The target is a DNA-binding response regulator from Haliea, possibly just one domain of it. The site is a helical surface with a loop alongside, offering hydrophobic patches among charged side chains.

Target sequence: MKDITIVVADDHQMLRSAIVAYLHSVDGFKVVAEAANGESAITETRRTNPDILVIDLQLPKIHGLTAIKETQRLSSKPAVIVVSMHSQTHFVRQAFDAGARAYLLKEAAIEELRDAIHTVLSGKTFMCRRLESKLTARNEQARLSTREEQVLRLIALGHPTREIAEQLHLSAKTIESHRKHIMDKLELRSVAELTRHSIRVGLIDS

Starting nanobody: QVQLVESGGGLVQVGGSLRLSCVVSGSIDDLSYVGWYRQAPGKRREMVADIYGDGSTFYAGSVKGRFTISRDNAKKTSYLQMNNVKPEDTGVYYCRLLYYDEYWGQGTQVTVSS

Backbone model:
């Protein structure tokens, strides 16, 4: 079985060395290049044509997100695994939009990197388990229409159907229909669940 | 703040030559990752050539051997020398720079006629 070839890009030398040492300890993995900035991440990826690019988002010379996008334009493009200090959902979303297939937190990278590599090579995405519920909730929220978001916000703030109908100039029957569609889209079954979701995705304050 | 301005486009006969220039202005250290793309009518923008910080180059197969990319870091200028042009080289040519983020010029038209 051919070795899985890996490029590791991170401007923090100690973390980069630890990741490389770990990857070399795994049978079937081979780190073929390292990079300390976004320019080198792109050029080493093009030069070595790796199966995997492990990359940080904050890189000098060329930002990590830009480097990811560029590597995804290569004819023989790698599967990209982001290893980042940032746990905020917008960084995760930006990474996947740029073409990443996995997102790991730096403090958990050694523990999860082996599984992440095998997962992305199978054609699936991988996310740090601590972040998975956050991203799933925001993707589900993004599927709601503007009107559905208005209704969801008012439900989560504790307004009964009659008050929502009055505020939005709609019938109570229409509001109940929106409530049902929101619950179906988000796969939630109660007002309590809708409220927890709305806090999680930042639609309302807790 | 960072701006790219292409020039040198125009009409050129099949088999002829044309040199495109891209002048970069703004607060940048060098042209460490600069390239040229083109877009024919009704088609997607495609890579033509890239030049990296280490001086290495990469070309689209359709232009290899005919086009040469170069740069002058002192003048903050990239060049695309187009030789032995073909009708399929017709399009708008864009300069692209990767300097932390991605920057594009507004493009210069190249038209190859018989």
């Amino acid at each position: 079985m051919k070795d899985i070839t890996i490029v590791v890009a991170d401007d923090h030398q100690m973390l980069r060395s630890a990741i490389v040492a770990y990857l070399h300890s795994v049978d079937g993995f081979k780190v073929v290049a390292e990079a300390a900035n976004g320019e080198s991440a792109i050029t080493e990826t093009r030069r070595t044509n790796p199966d995997i690019l492990v990359i940080d988002l904050q890189l000098p010379k060329i930002h990590g997100l830009t480097a990811i996008k560029e590597t995804q334009r290569l004819s023989s493009k790698p599967a990209v695994i982001v290893v980042s200090m940032h746990s905020q959902t917008h960084f995760v979303r930006q990474a996947f939009d740029a073409g990443a297939r996995a997102y790991l937190l730096k403090e958990a990278a050694i523990e999860e990197l082996r599984d992440a590599i095998h997962t992305v090579l199978s054609g699936k995405t991988f996310m740090c388990r601590r972040l998975e519920s956050k991203l799933t909730a925001r993707n589900e929220q993004a599927r709601l229409s503007t009107r559905e978001e208005q209704v969801l916000r008012l439900i989560a703030l504790g307004h009964p159907t009659r008050e929502i109908a009055e505020q939005l100039h709609l019938s109570a029957k229409t509001i109940e229909s929106h409530r049902k569609h929101i619950m179906d889209k988000l796969e939630l079954r109660s007002v309590a669940e809708l409220t927890r979701h709305s806090i999680r995705v930042g639609l309302i304050d807790s | 703040q960072v701006q790219l301005v292409e020039s040198g486009g125009g009409l050129v006969q099949v088999g002829g030559s044309l040199r495109l220039s891209c002048v970069v202005s703004g607060s940048i250290d060098d042209l460490s990752y600069v390239g040229w793309y083109r877009q024919a009518p009704g088609k997607r923008r495609e890579m033509v050539a890239d030049i990296y910080g280490d001086g290495s180059t990469f070309y689209a197969g359709s232009v290899k051997g005919r086009f040469t990319i170069s740069r002058d870091n002192a003048k903050k200028t990239s060049y695309l020398q187009m030789n032995n042009v073909k009708p399929e080289d017709t399009g708008v040519y864009y300069c692209r720079l990767l300097y932390y983020d991605e920057y594009w010029g507004q493009g210069t038209q190249v038209t190859v006629s018989s």

Numbering is sequential along each chain, not by an antibody scheme. All structures and binding effects here are computed, not measured. Each round modifies the template, the best design so far.

## Round 1: Y33->I

The binder's Y33, in CDR1, lies against the target's I42, I62 and E70 and hydrogen-bonds to E70. Binding-wise, the Y33->I variant is predicted to be improved, and it becomes the template. I33 gives up E70, keeps both isoleucines and reaches E39, while the binder's S32 and Y52 settle against I62 and I42 respectively. A compact aliphatic group probably fits this hydrophobic patch better.

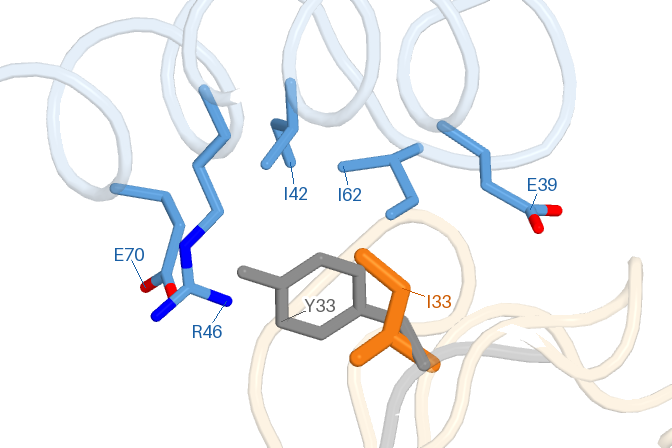
Y33->I near the target's E39, I42, I62 and E70, with the old side chain gray, the new one orange and target residues blue. Throughout, dashed lines are the polar contacts of just the one model drawn; the text follows the consensus of the predictions, so the two can differ.

## Round 2: S32->K and D101->L

The binder's S32 rests on the target's I62, while D101 in CDR3 only grazes H63 and T66. With both substitutions, the binder is expected to bind far less tightly. No reliable pose emerges, and neither change can be singled out.

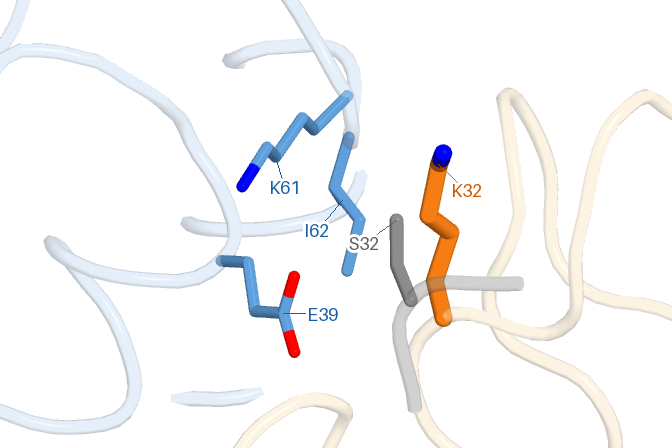
S32->K beside the target's E39, K61 and I62.

## Round 3: G53->K

In CDR2, G53 hydrogen-bonds through its backbone to the target's E39. Set against the template, the G53->K variant is a weaker binder in the prediction. The lysine lies against E39 but loses that bond and approaches the target's K61, so crowding and repulsion may both contribute.

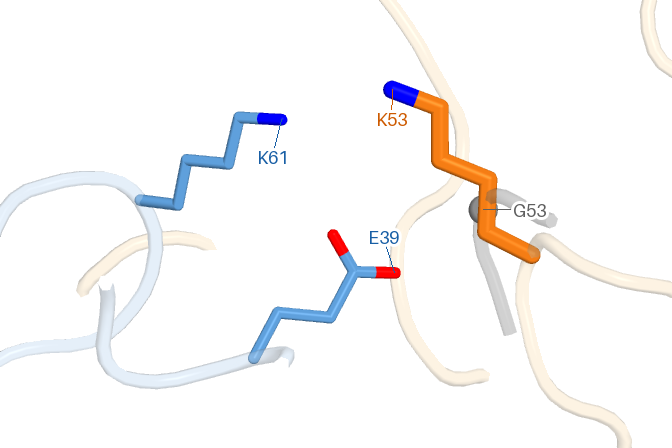
G53->K with the target's E39 and K61.

## Round 4: I33->V and D101->Y

The binder's I33 contacts the target's E39, I42 and I62, and D101 skims H63 and T66. The computed effect of this pair on binding is a large reduction. Valine may underfill the patch, or tyrosine may crowd the edge, but without a credible pose these cannot be separated.

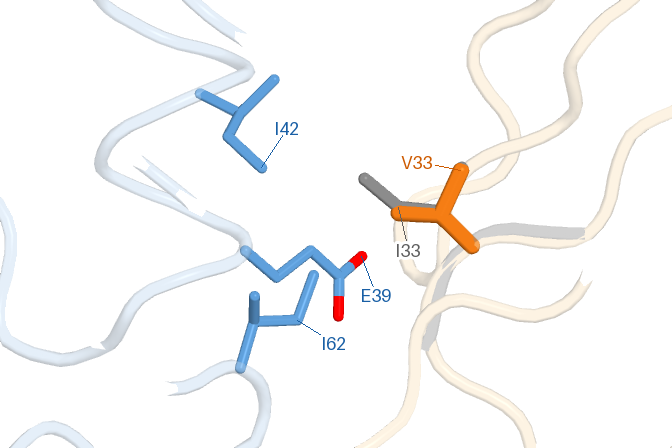
I33->V laid onto the template's pose, by the target's E39, I42 and I62.

## Round 5: Y52->R

Y52, in CDR2, sits on the target's I42 and T43 and hydrogen-bonds to R46. Under Y52->R, predicted affinity holds roughly steady, and the template stays. The binder docks differently, however, with R52 forming a salt bridge to the target's E140, so this says little about arginine at the original site.

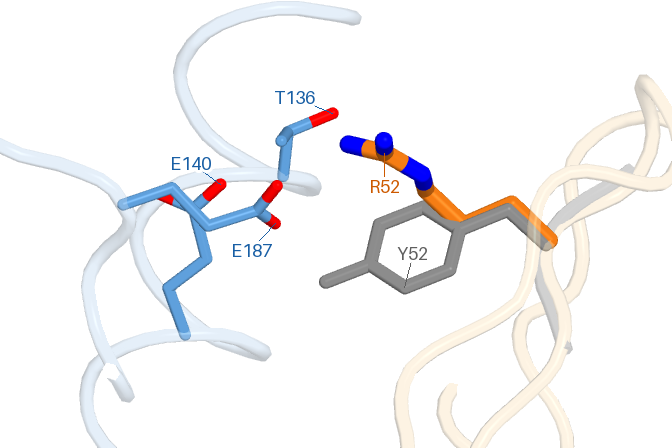
Y52->R with the template laid onto the variant's pose, near the target's T136, E140 and E187.

## Round 6: F58->M and L98->Y

F58 in CDR2 leans on the target's R46, and L98 in CDR3 on I62 and E70. Modelled binding of the double variant is severely impaired. It finds no convincing pose; losing the ring beside R46 or adding bulk beside I62 could be responsible.

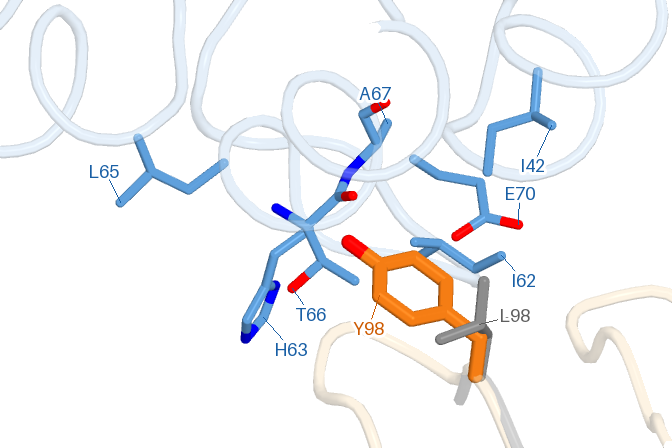
L98->Y laid onto the template's pose, among the target's I62, H63, T66 and E70.

## Round 7: Y100->W

Y100, in CDR3, lies along the target's P60, K61 and H63. Its backbone hydrogen-bonds to T66 and pairs with the backbones of K61 and H63, and its hydroxyl also bonds to the K61 backbone. With Y100->W, the binder is expected to bind much less tightly. The pose becomes uncertain, perhaps because the larger ring fits this loop poorly.

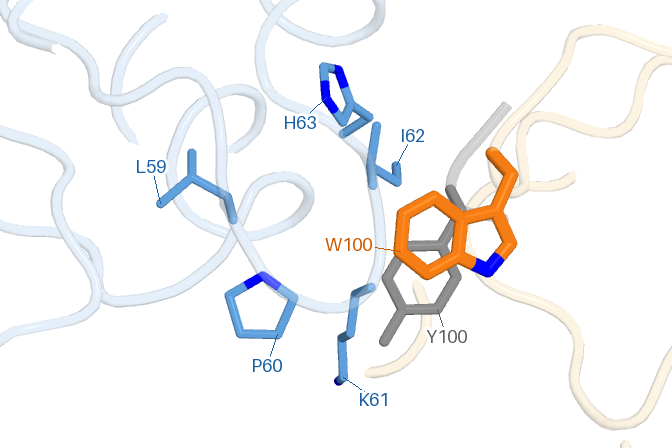
Y100->W at the target's loop from L59 to H63.

## Round 8: S32->D

The small binder residue S32 touches the target's I62. The S32->D variant is predicted to be a far weaker binder than the template. No dependable pose results; plausibly, a carboxylate is unwelcome against hydrophobic I62 and near acidic E39.

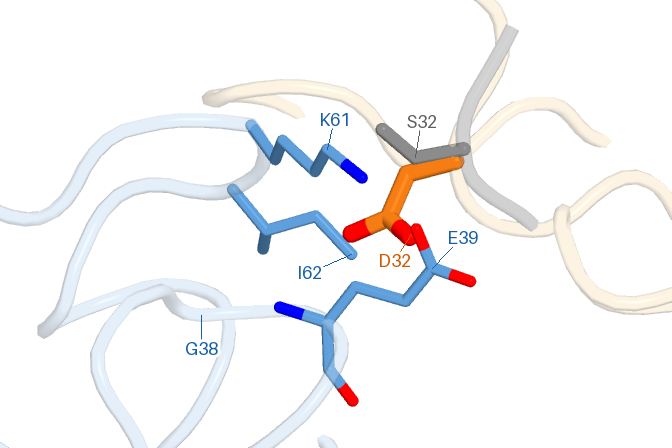
S32->D laid onto the template's pose, near the target's E39, K61 and I62.

## Round 9: Y52->L

The binder's Y52 spans the target's I42, T43 and R46. The modelled effect of Y52->L on binding is a reduction. Leucine retains only T43, suggesting too short a reach, and the binder's Y100 loses its side-chain bond to K61.

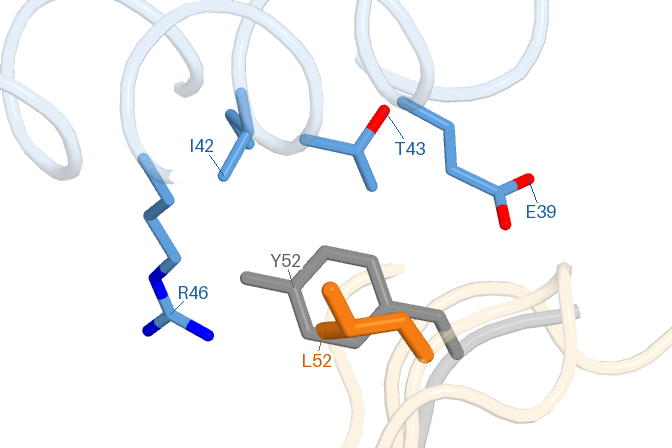
Y52->L facing the target's I42, T43 and R46.

## Round 10: Y100->F

The binder's Y100 lines the target's loop, offering its hydroxyl to the K61 backbone. Under Y100->F, computed affinity goes down sharply. No trustworthy pose remains. Only the hydroxyl is removed, which suggests that a polar tip matters here.

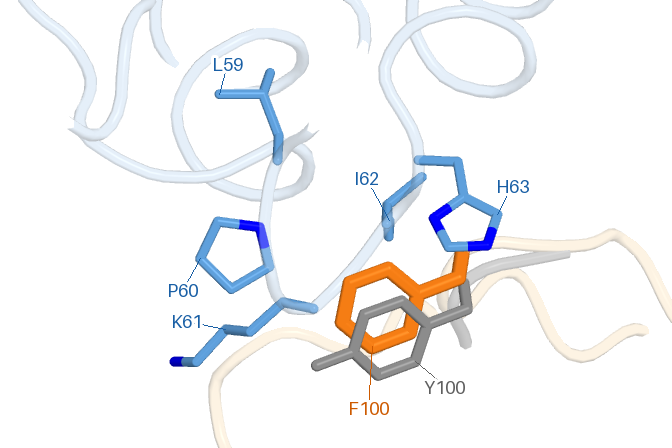
Y100->F laid onto the template's pose, along the target's L59 to H63.

## Round 11: D50->N and Y100->E

D50, in CDR2, forms a salt bridge with the target's R46 but sits near the like-charged E70; Y100 grips the loop. Binding-wise, this variant is predicted to be impaired. E100 preserves the backbone pairing but packs only against H63. N50 merely brushes E70, and R46 loses its salt bridge, its hydrogen bond to the binder's Y52 and its contact with F58, though it gains a bond to S56. Either substitution could carry the cost.

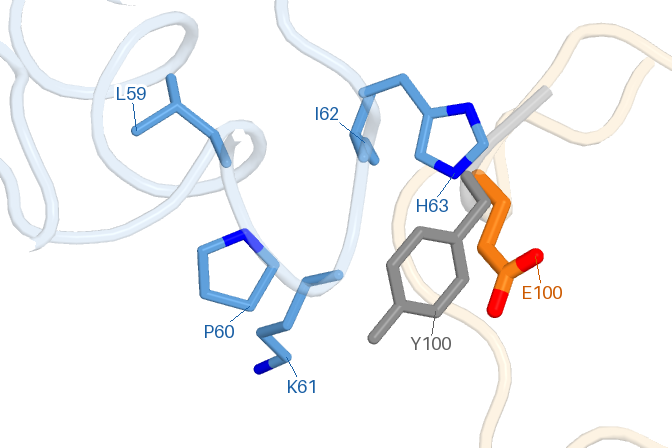
Y100->E against the target's P60, K61 and H63.

## Round 12: Y52->M

The template's Y52 covers the target's I42 and T43 and bonds to R46. With Y52->M, the binder is expected to bind about as tightly, and tyrosine stays. Methionine lies against R46, which leucine does not, so reaching that arginine may be what counts in this pose. The binder's Y100 again loses its side-chain bond to K61, so that bond alone hardly explains round 10.

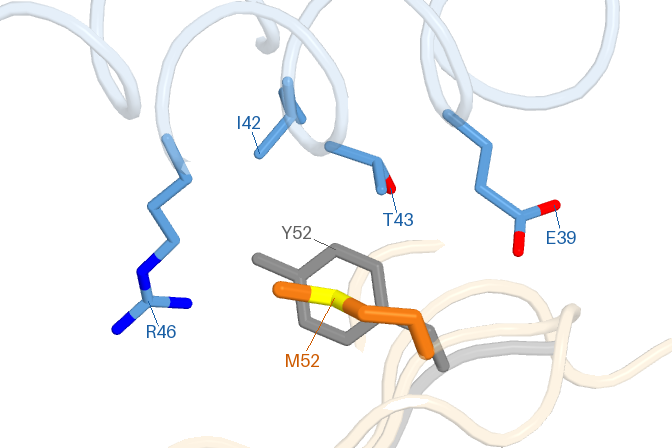
Y52->M near the target's I42, T43 and R46.

## Round 13: S32->P

The binder's S32 contacts only the target's I62. The S32->P variant is predicted to be a stronger binder, and it becomes the template. Proline touches both E39 and I62, and the binder's D30 gains a salt bridge to K61, despite nearing E39. Meanwhile I33 leaves E39, and D50 loses its bridge to R46. The ring probably adds nonpolar contact while stiffening CDR1.

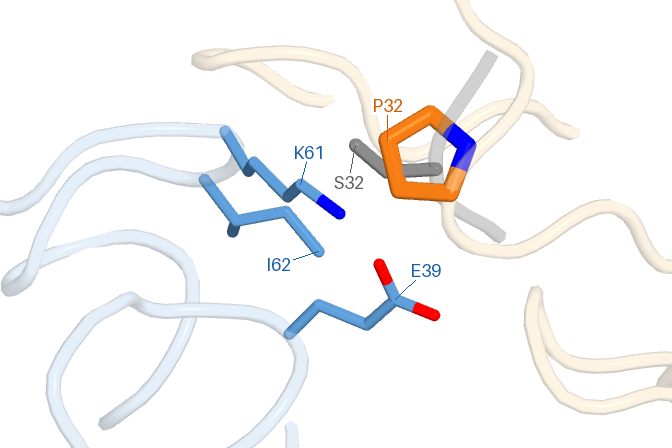
S32->P with the target's E39, K61 and I62.

## Round 14: V34->I and F58->Y

V34 in CDR1 makes no lasting target contact, while F58 rests on the target's R46. The predicted effect of the pair is an improvement, and both are carried forward. I34 still makes no steady contact and Y58 still lies on R46, so the contacts neither explain the gain nor assign it to one substitution.

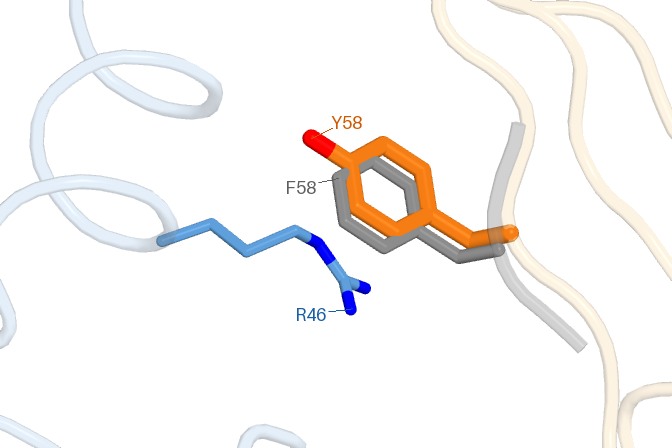
F58->Y beside the target's R46.

## Round 15: P32->A

In this template, the binder's P32 nestles against the target's E39, K61 and I62. Under P32->A, modelled affinity falls steeply. There is no reliable pose, perhaps because alanine supplies neither the ring's surface nor its backbone restraint.

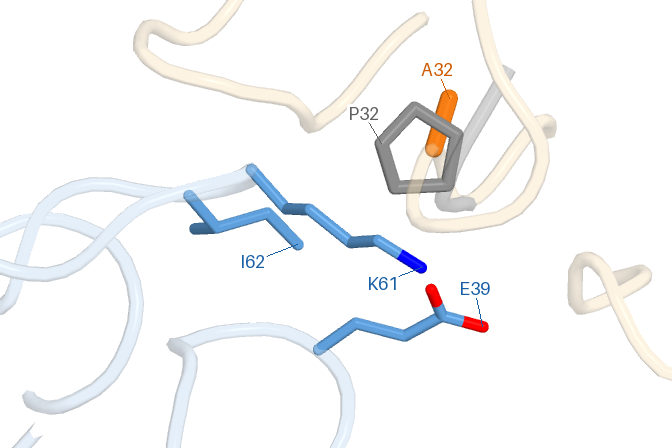
P32->A laid onto the template's pose, by the target's E39, K61 and I62.

## Round 16: P32->S

This restores the starting residue where P32 meets the target's E39, K61 and I62. Computed binding of the P32->S variant is badly impaired, with no convincing pose. Serine supports a pose in earlier templates, so the substitutions at 34 and 58 may make the binder more dependent on proline.

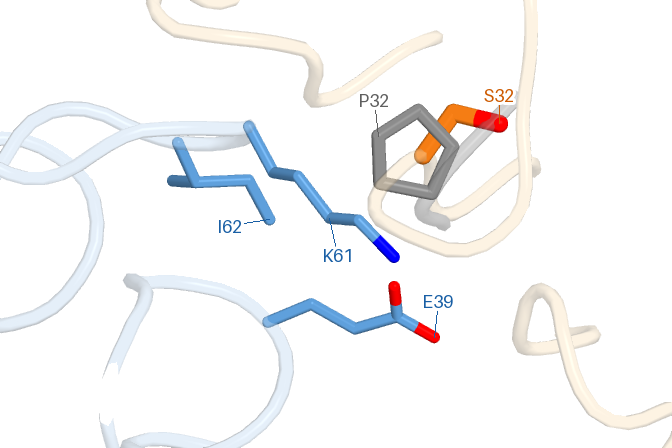
P32->S laid onto the template's pose, near the target's E39, K61 and I62.

## What the target wants

The best design is that of round 14, carrying S32->P, Y33->I, V34->I and F58->Y, and it is predicted to bind far better than the start.

Final nanobody: QVQLVESGGGLVQVGGSLRLSCVVSGSIDDLPIIGWYRQAPGKRREMVADIYGDGSTYYAGSVKGRFTISRDNAKKTSYLQMNNVKPEDTGVYYCRLLYYDEYWGQGTQVTVSS

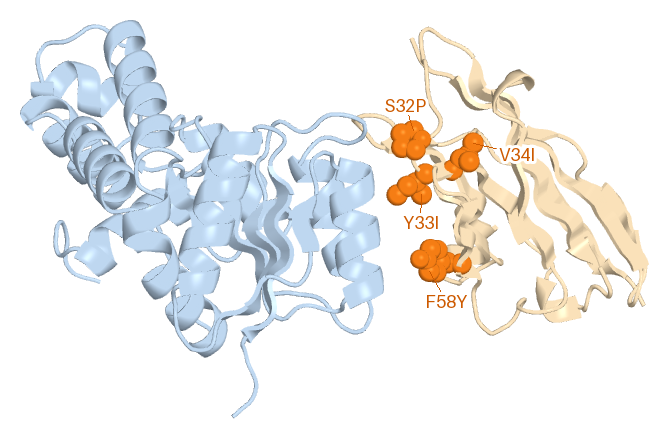
The final complex, with the target pale blue, the binder pale orange and side chains that differ from the start as orange spheres.

The predictions favor compact hydrophobic residues around the target's I42 and I62: proline at binder position 32 and isoleucine at 33, with L98 retained alongside. They favor tyrosine at 100 along the P60 to H63 loop, and glycine at 53 beside E39. Position 52 appears to need a side chain that reaches R46, tyrosine or methionine, while Y58 keeps a ring against that arginine and is favored together with I34. Salt bridges join the binder's D30, R96 and E102 to the target's K61, E70 and R73 respectively, although none is tested directly.

The predictions argue against aspartate, alanine or a return to serine at 32, leucine at 52, lysine at 53, and even close aromatic replacements at 100. Both variants with a large residue at 101 also fare poorly, but each carries a second substitution, so that warning is tentative.